The starting design was a nanobody that lay along the edge of its target, a DUF4176 domain-containing protein from Collinsella, shown here as a sequence that may be only one domain of it. Its second binding loop (CDR2) ran beside a target strand near the N-terminus, while framework residues and the other two loops reached neighboring target loops. Every structure and every outcome described here was computed by a prediction model, and none has been tested at the bench.

Target sequence: MLCMVTTDDWLPIGSVVYVGGFEDPVMIVGYLGSDAGGGKVWDCFARRYPSGWSPDESDVMFDRDAIEGVLALGYQDEQFAALVDRLDALASELKGAAGPAGEGEAAR
Starting nanobody sequence: EVQLVESGGGLVQAGGSLRLSCVASGITLSDSFLAWYRQPPGNERDWVATIFGDIASYADSVKGRFTVSRDNAKNTLYLQMNSLEPEDTATYYCWDRDAGIWGQGTLVTVSS

Modelled complex:
Amino acid sequence: MLCMVTTDDWLPIGSVVYVGGFEDPVMIVGYLGSDAGGGKVWDCFARRYPSGWSPDESDVMFDRDAIEGVLALGYQDEQFAALVDRLDALASELKGAAGPAGEGEAAR
Amino acid sequence: EVQLVESGGGLVQAGGSLRLSCVASGITLSDSFLAWYRQPPGNERDWVATIFGDIASYADSVKGRFTVSRDNAKNTLYLQMNSLEPEDTATYYCWDRDAGIWGQGTLVTVSS
């Protein structure tokens, strides 16, 4: 076993994962945003695999604890490691100011 | 016929260990997306761990206590469960996503 992750980890963009509530895998493309309705800050934004962006599909938004498996990890280097430190700090600030966090659900 | 059969469940005291096995027949596990789920009494089925390729993924609740592994020669998926807690009480299921099949489950009861 070469690589072990937990749902506590931030995964790099380009990672392909399964998220509870979705049959298709999704590819992580961003972090820490809200949908158009506002309020809840989600850990991750993703696009559906294999199609990616589509004008008739919205981003998949989910918190890390909704991940139920990893098909592939994206590229990681020192820039990503530095980003992870910032993500921990930003998540603490943004979710502390927003509504209830940590429900483990994904938006559709 | 394609089957997954879990075994190794039982009654164990808190702090104890168990190793669950999931033996596959009719399919080869080595290239599959394989997972363990558990269903506590009266609750929804929860994800526990997944192995695909060289990546093992774990729910935060089992971090550092459970280890998923695969023995390709025996066509068997394992879940090593250490430092068991009463909250780990559940029926444990193995799942092969690629084949779309579940095992019948093995009951783990952790007494305090």

Residues are numbered sequentially along each chain, not by an antibody scheme.

In the starting model, the backbone of the nanobody's Asp54, Ala56 and Tyr58 paired with the backbone of the target's Cys3, Val5 and Thr7, much as neighboring strands do in a sheet. Beside this ladder, the nanobody's Ile55 sat against a greasy patch made by the target's Val70, Ala72 and Leu73, and Phe52 covered the target's Leu71. The nanobody's Thr50 and Ser57 used their side chains to hydrogen-bond to the backbone of the target's Glu68 and Val70. Framework residues added more: Tyr37 and Trp47 met Glu68, and Lys63 formed a salt bridge with the target's Asp8. From CDR1, Phe33 lay over the target's Tyr18, Gly69 and Leu71; from CDR3, Arg97 reached Tyr18 and Glu23.

The first candidate carried aspartate 54 to asparagine. In the incumbent, this CDR2 residue met the target only through its backbone, which was hydrogen-bonded to that of Cys3. The mutation was predicted to be neutral, and the incumbent stayed. The backbone pairing with Cys3 was unchanged, so swapping a charged side chain for a neutral one of similar size probably mattered little because that side chain had no listed contact of its own.

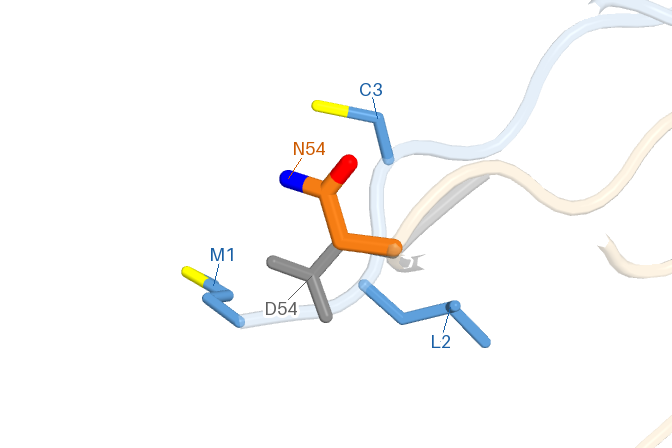
Aspartate 54 to asparagine, with the old side chain in gray, the new one in orange and the target's Met1, Leu2 and Cys3 in blue. Here and below, any dashes link polar atoms that lie close in one sampled model; a bond that most other predictions lack is treated as absent in the text.

The next candidate combined two mutations, phenylalanine 33 to leucine and isoleucine 55 to glutamate. Phe33 had covered the target's Tyr18, Gly69 and Leu71, while Ile55 had rested on Val70, Ala72 and Leu73. The predicted effect was strongly negative, and the incumbent was kept. The model could not place this candidate reliably, so its contacts cannot be read. A charged glutamate would be expected to sit poorly among greasy target residues, but the pair was tried together and the blame cannot be divided.

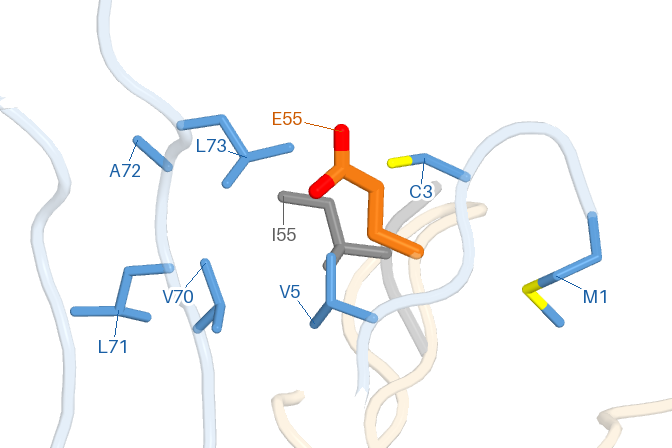
Isoleucine 55 to glutamate, laid onto the earlier design's pose, near the target's Val70, Leu71, Ala72 and Leu73.

Isoleucine 55 to asparagine came next, on its own. The isoleucine's contacts were again the target's Val70, Ala72 and Leu73. By the score, this candidate was far inferior to the incumbent, which remained in place. Only the contact with Val70 survived. Asparagine is polar and offers less greasy surface, a likely reason for the loss beside such a hydrophobic patch.

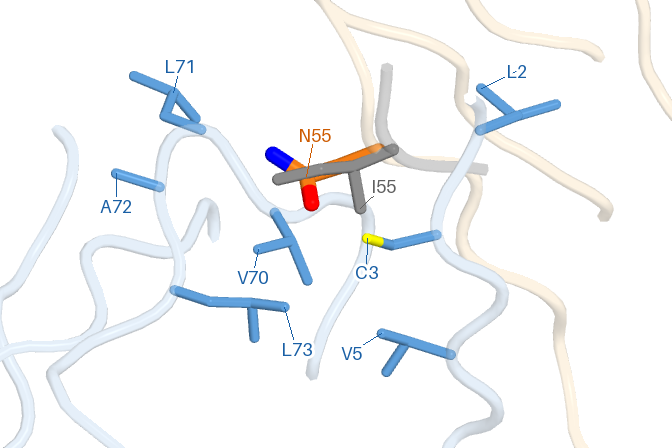
Isoleucine 55 to asparagine, beside the target's Val70, Leu71, Ala72 and Leu73.

Attention then returned to position 54, with aspartate 54 to tyrosine. The starting aspartate still touched the target only through its backbone pairing with Cys3. The candidate scored about level with the incumbent and did not replace it. The pairing persisted, and the tyrosine ring also lay against Cys3. That extra contact brought no clear predicted gain, which suggests that the position tolerates a large aromatic side chain without needing one.

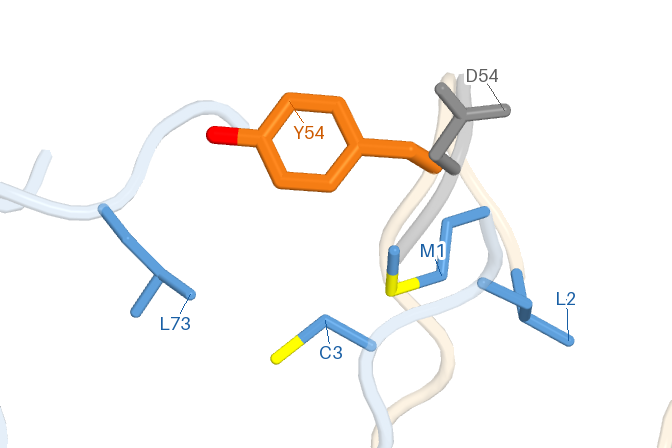
Aspartate 54 to tyrosine, beside the target's Met1, Leu2, Cys3 and Leu73.

Another candidate changed isoleucine 55 to phenylalanine, keeping a hydrophobic residue where Ile55 had covered the target's Val70, Ala72 and Leu73. The modelled interface deteriorated, and the incumbent was retained. Phenylalanine kept all three contacts and added Cys3 and Leu71, so the contact list does not explain the result. The larger, flat ring may simply fit this site less well than isoleucine.

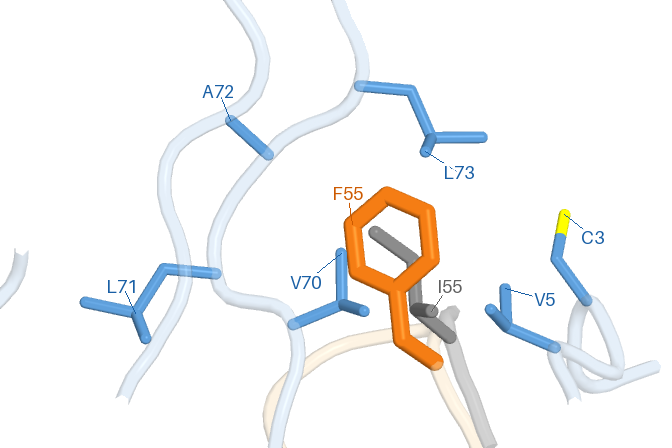
Isoleucine 55 to phenylalanine, near the target's Cys3, Val70, Leu71, Ala72 and Leu73.

Two mutations then arrived together: phenylalanine 52 to methionine and arginine 97 to methionine. Phe52 had sat on the target's Leu71. Arg97 had lain against Tyr18, hydrogen-bonded to it, and hydrogen-bonded to the backbone of Glu23. The pair was predicted to be severely deleterious and was not carried forward. No dependable placement was obtained. Methionine cannot replace arginine's positive charge, a plausible part of the problem, but this candidate alone cannot separate the two positions.

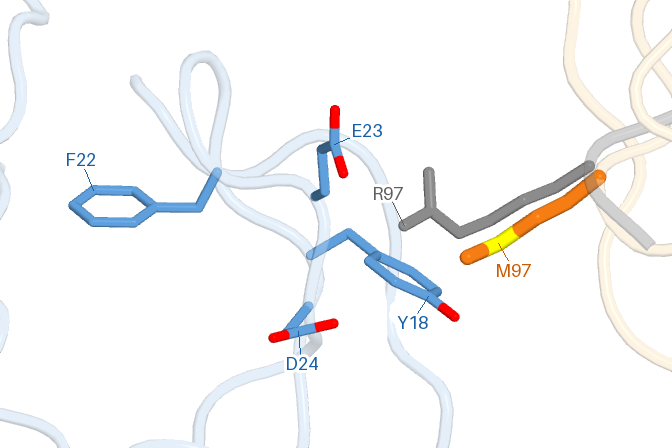
Arginine 97 to methionine, laid onto the earlier design's pose, near the target's Tyr18, Phe22, Glu23 and Asp24.

Arginine 97 to leucine tested the CDR3 position alone, again replacing the residue that bridged the target's Tyr18 and the backbone of Glu23. The predicted effect was heavily negative, leaving the incumbent unchanged. The model gave no trustworthy arrangement for leucine. It has neither arginine's charge nor its hydrogen-bonding groups, which is the likeliest chemical reason for the drop.

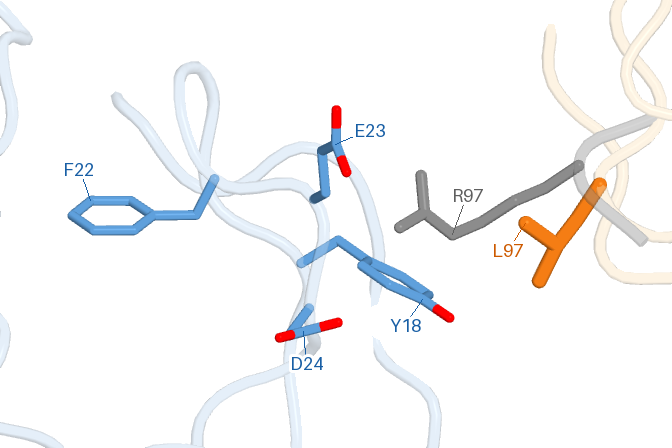
Arginine 97 to leucine, laid onto the earlier design's pose, near the target's Tyr18, Phe22, Glu23 and Asp24.

Serine 57 to asparagine followed in CDR2. The serine's side chain had hydrogen-bonded to the backbone of the target's Val70. The candidate proved far inferior by the score, so the incumbent stood. Asparagine bonded to the backbone of Gly69 instead and touched both Gly69 and Val70. Elsewhere, the nanobody's Asp60 gained a side-chain hydrogen bond to Thr7, while Tyr37 lost its packing against Glu68. Having more contacts at position 57 did not help; asparagine's greater size may have disturbed a site that suited a small residue.

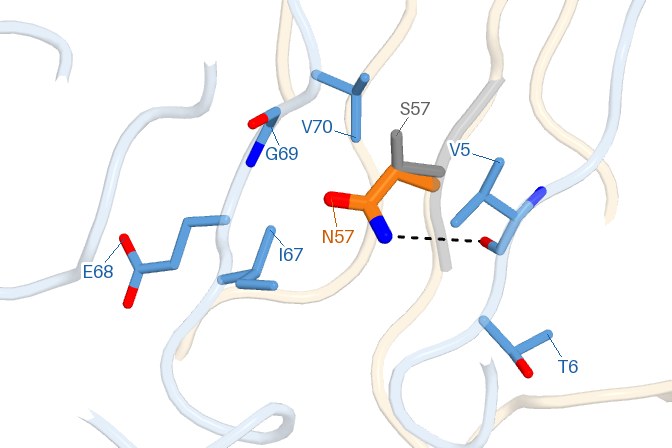
Serine 57 to asparagine, near the target's Ile67, Glu68, Gly69 and Val70.

The following candidate took arginine 97 to proline, once more at the site facing the target's Tyr18 and Glu23. It was predicted to be strongly deleterious and was set aside in favor of the incumbent. Its position against the target could not be modelled with confidence. Proline, like leucine, lacks arginine's positive charge and side-chain hydrogen bonding, which fits the outcome.

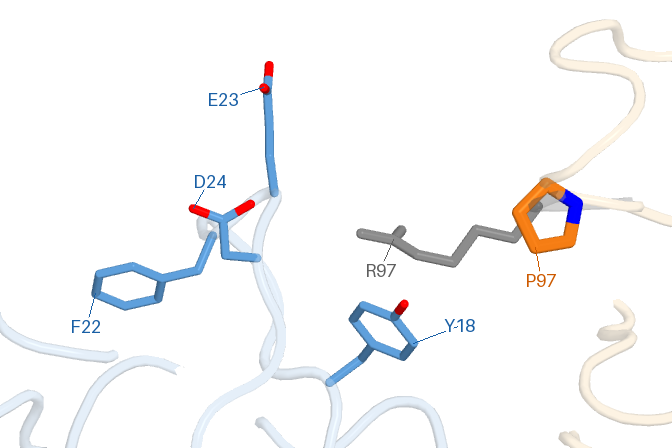
Arginine 97 to proline, laid onto the earlier design's pose, near the target's Tyr18, Phe22, Glu23 and Asp24.

In CDR1, phenylalanine 33 to alanine removed most of a side chain that had covered the target's Tyr18, Gly69 and Leu71. The predicted effect was positive, and this candidate became the new incumbent. Alanine made only slight contact with Tyr18 and Leu71, while the nanobody's unchanged Ser57 now also rested on Val70. The contacts do not fully account for the gain. One inference is that the bulky ring had crowded the interface, and a small residue relieved it.

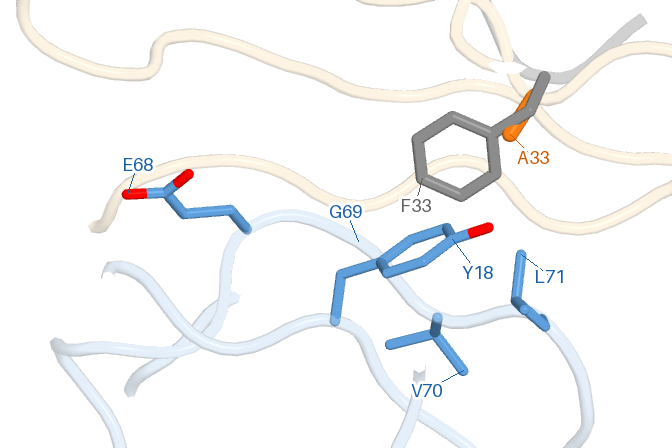
Phenylalanine 33 to alanine, near the target's Tyr18, Glu68, Gly69, Val70 and Leu71.

With Ala33 in place, serine 57 to threonine was tried. The serine hydrogen-bonded to the backbone of the target's Val70 and also packed against that residue. The mutation was predicted to be neutral, and the Ala33 design remained the incumbent. Threonine preserved the hydrogen bond and touched Val5, Gly69 and Val70. It keeps serine's hydroxyl and adds only a methyl group, which probably explains why it was tolerated.

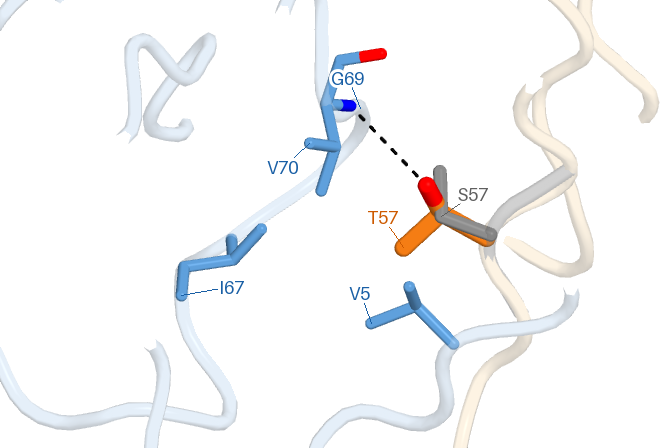
Serine 57 to threonine, near the target's Val5, Ile67, Gly69 and Val70.

Phenylalanine 52 to aspartate then put a charged residue where an aromatic ring had covered the target's Leu71. By the score the candidate was far inferior, and it was not adopted. No reliable interface could be described for it. A negative charge is a poor partner for leucine, and the loss of the greasy ring is a likely cause.

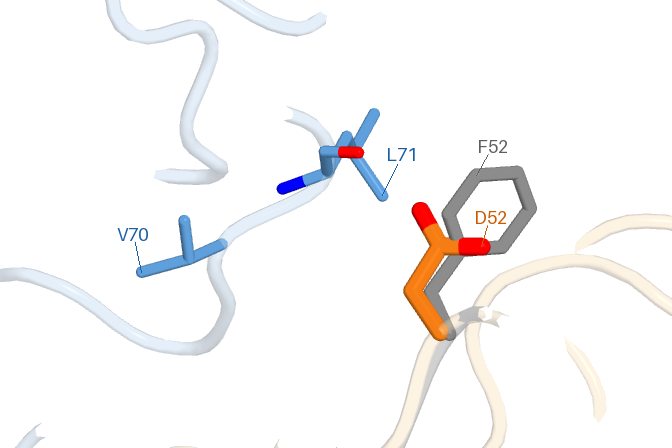
Phenylalanine 52 to aspartate, laid onto the earlier design's pose, near the target's Val70 and Leu71.

Arginine 97 to tyrosine offered an aromatic replacement in CDR3. In the current incumbent, the arginine's listed contact was packing against the target's Tyr18. The modelled interface deteriorated, and the arginine was kept. The new tyrosine still lay on Tyr18 and hydrogen-bonded to the backbone of Glu68. Nearby, the nanobody's Asp60 exchanged its backbone hydrogen bond to Thr7 for a side-chain bond to the backbone of Asp8. Since tyrosine can both stack and hydrogen-bond, the missing positive charge is a reasonable, though unproven, explanation.

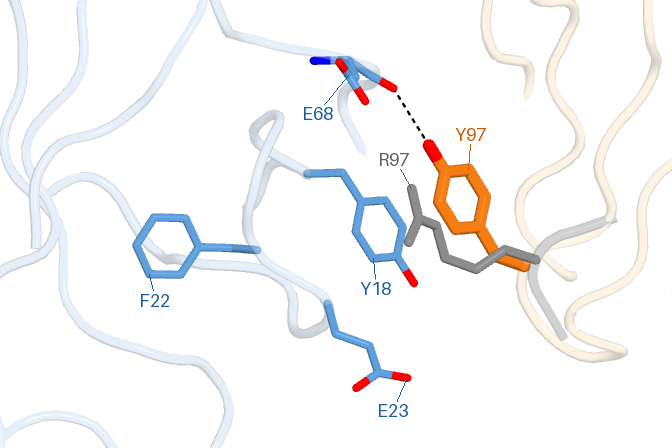
Arginine 97 to tyrosine, near the target's Tyr18, Phe22, Glu23 and Glu68.

The next candidate paired alanine 56 to valine with tyrosine 58 to alanine. Ala56 touched the target's Leu2 and shared backbone hydrogen bonds with Cys3 and Val5. Tyr58 packed on Met4, and its backbone bonded to Val5 and Thr7. The pair was predicted to be beneficial, and both mutations entered the new incumbent alongside Ala33. Val56 now covered Leu2 and Met4, while Ala58 kept only its backbone bonds. Valine's extra greasy surface may have made up for the lost tyrosine contact with Met4, but neither mutation was tested alone, so the gain belongs to the pair.

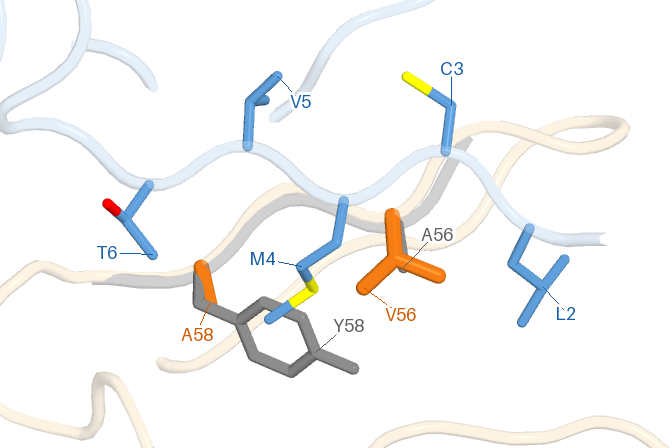
Alanine 56 to valine and tyrosine 58 to alanine, near the target's Leu2, Cys3, Met4, Val5 and Thr6.

Aspartate 54 to methionine and isoleucine 55 to threonine were then combined. Asp54 still relied on backbone pairing with the target's Cys3, and Ile55 now packed on Val70 and Ala72. The combination was inferior by the score, so the incumbent held. Met54 kept the pairing and gained contact with Met1 and Leu2, but Thr55 retained only Val70, and Val56 lost its packing on Leu2. Threonine's smaller, more polar side chain may have weakened the greasy contact, although the pair leaves the cause unresolved.

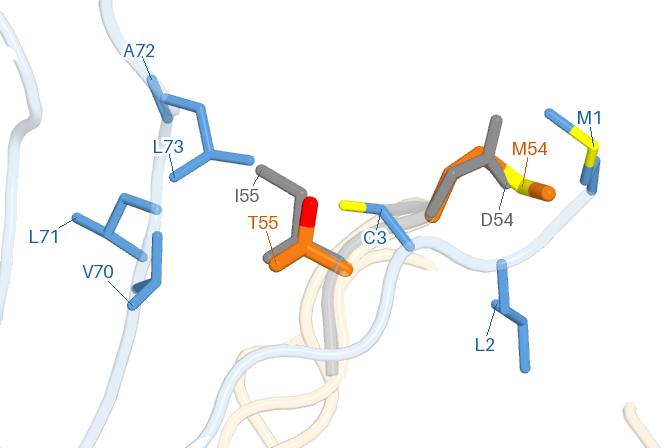
Isoleucine 55 to threonine and aspartate 54 to methionine, near the target's Met1, Leu2, Val70 and Ala72.

Serine 57 to asparagine was tried again, now in the improved background. The serine was still bonded to the backbone of the target's Val70 and packed against it. The predicted effect was again strongly negative, and the incumbent kept its serine. This time the model settled on no credible placement. The repeated loss supports the inference that asparagine is too large for this site, where threonine had been tolerated.

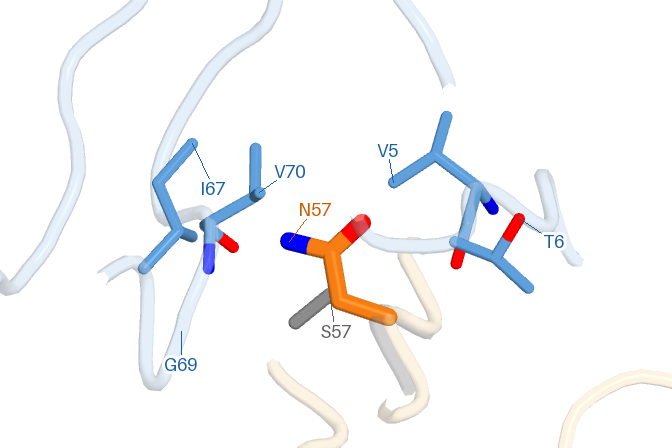
Serine 57 to asparagine, laid onto the earlier design's pose, near the target's Val5, Gly69 and Val70.

Another pair joined threonine 50 to asparagine with valine 56 to phenylalanine. Thr50 had hydrogen-bonded to the backbone of the target's Glu68 and packed on Gly69; Val56 had covered Leu2 and Met4 while its backbone paired with Cys3 and Val5. The candidate was predicted to be deleterious and did not displace the incumbent. Phe56 reproduced all of valine's contacts, whereas Asn50 made only marginal contact with Glu68, Gly69 and Val70. The nanobody's Phe52 also picked up Tyr18 and Val70. The lost Thr50 hydrogen bond is a plausible contributor, but the two effects were not separated.

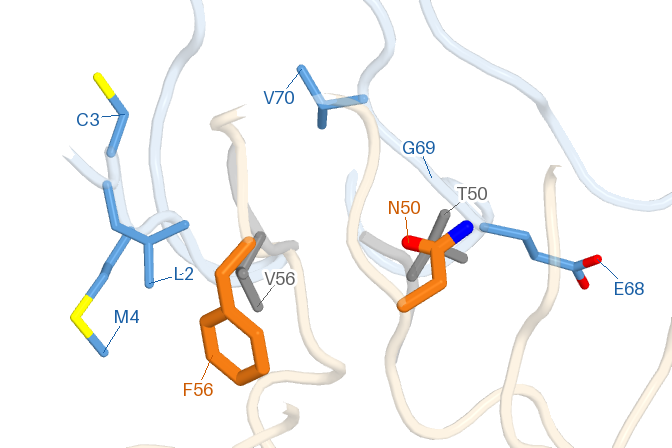
Valine 56 to phenylalanine and threonine 50 to asparagine, near the target's Leu2, Met4, Glu68 and Gly69.

The last candidate changed arginine 97 to methionine without any companion mutation. The arginine was packed against the target's Tyr18. The modelled interface deteriorated, and the incumbent was retained. Methionine packed on Tyr18 as well, so the listed contacts do not explain the drop. As with the other replacements here, loss of the positive charge is a possible reason.

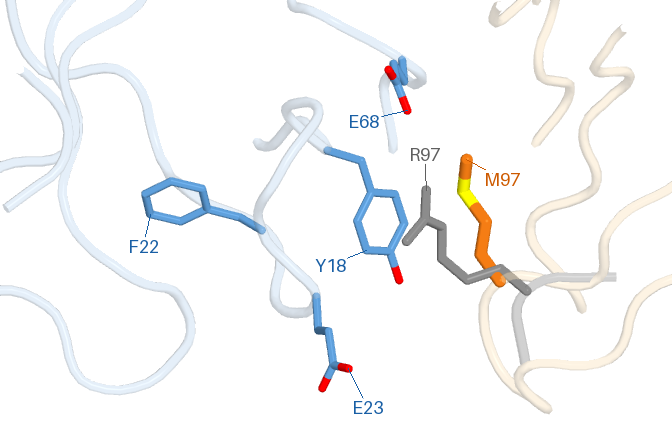
Arginine 97 to methionine, near the target's Tyr18, Phe22, Glu23 and Glu68.

The best design overall was therefore the incumbent carrying Ala33, Val56 and Ala58, predicted to be better than the starting nanobody, with a confidently modelled interface.

Final nanobody sequence: EVQLVESGGGLVQAGGSLRLSCVASGITLSDSALAWYRQPPGNERDWVATIFGDIVSAADSVKGRFTVSRDNAKNTLYLQMNSLEPEDTATYYCWDRDAGIWGQGTLVTVSS

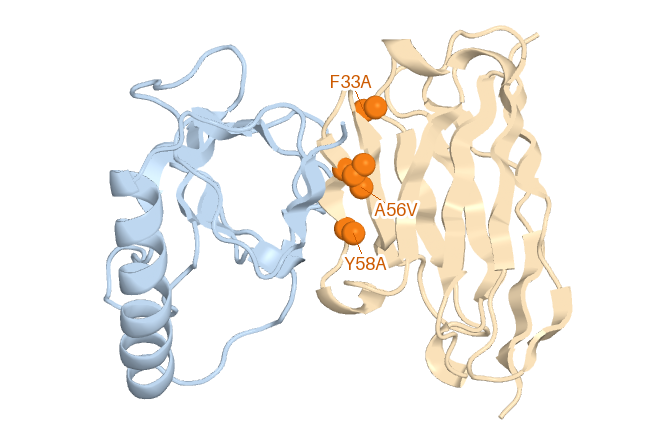
The whole final complex, with the target in pale blue, the nanobody in pale orange, and the side chains that differ from the start shown as orange spheres.

What this target appears to want is a CDR2 strand that pairs with its edge at Cys3, Val5 and Thr7, flanked by well-fitted side chains. The predictions favor isoleucine at position 55 against Val70 and Ala72: asparagine was much worse and phenylalanine worse, while glutamate and threonine also failed in pairs. They favor an aromatic residue at 52 over Leu71, and aspartate there is best avoided; methionine was tried only alongside a change at 97. At 57, a small hydroxyl residue is favored, serine or threonine, and asparagine is not.

Arginine is the favored residue at 97, facing Tyr18 and near Glu23; leucine, proline, tyrosine and methionine all scored worse. Position 33 favors small alanine over phenylalanine. Valine at 56 with alanine at 58 is favored as a pair, with the individual shares unknown. Position 54 is permissive, since asparagine and tyrosine were both neutral, so it offers little evident leverage. Keeping threonine at 50 is the cautious choice, because asparagine there was tested only together with phenylalanine at 56. The framework contacts of Tyr37 and Trp47 with Glu68, and of Lys63 with Asp8, persisted in the final model, but those residues were never varied, so their importance remains an inference. Above all, the predictions favor fit over contact count: several mutations added contacts and still scored no better, or worse.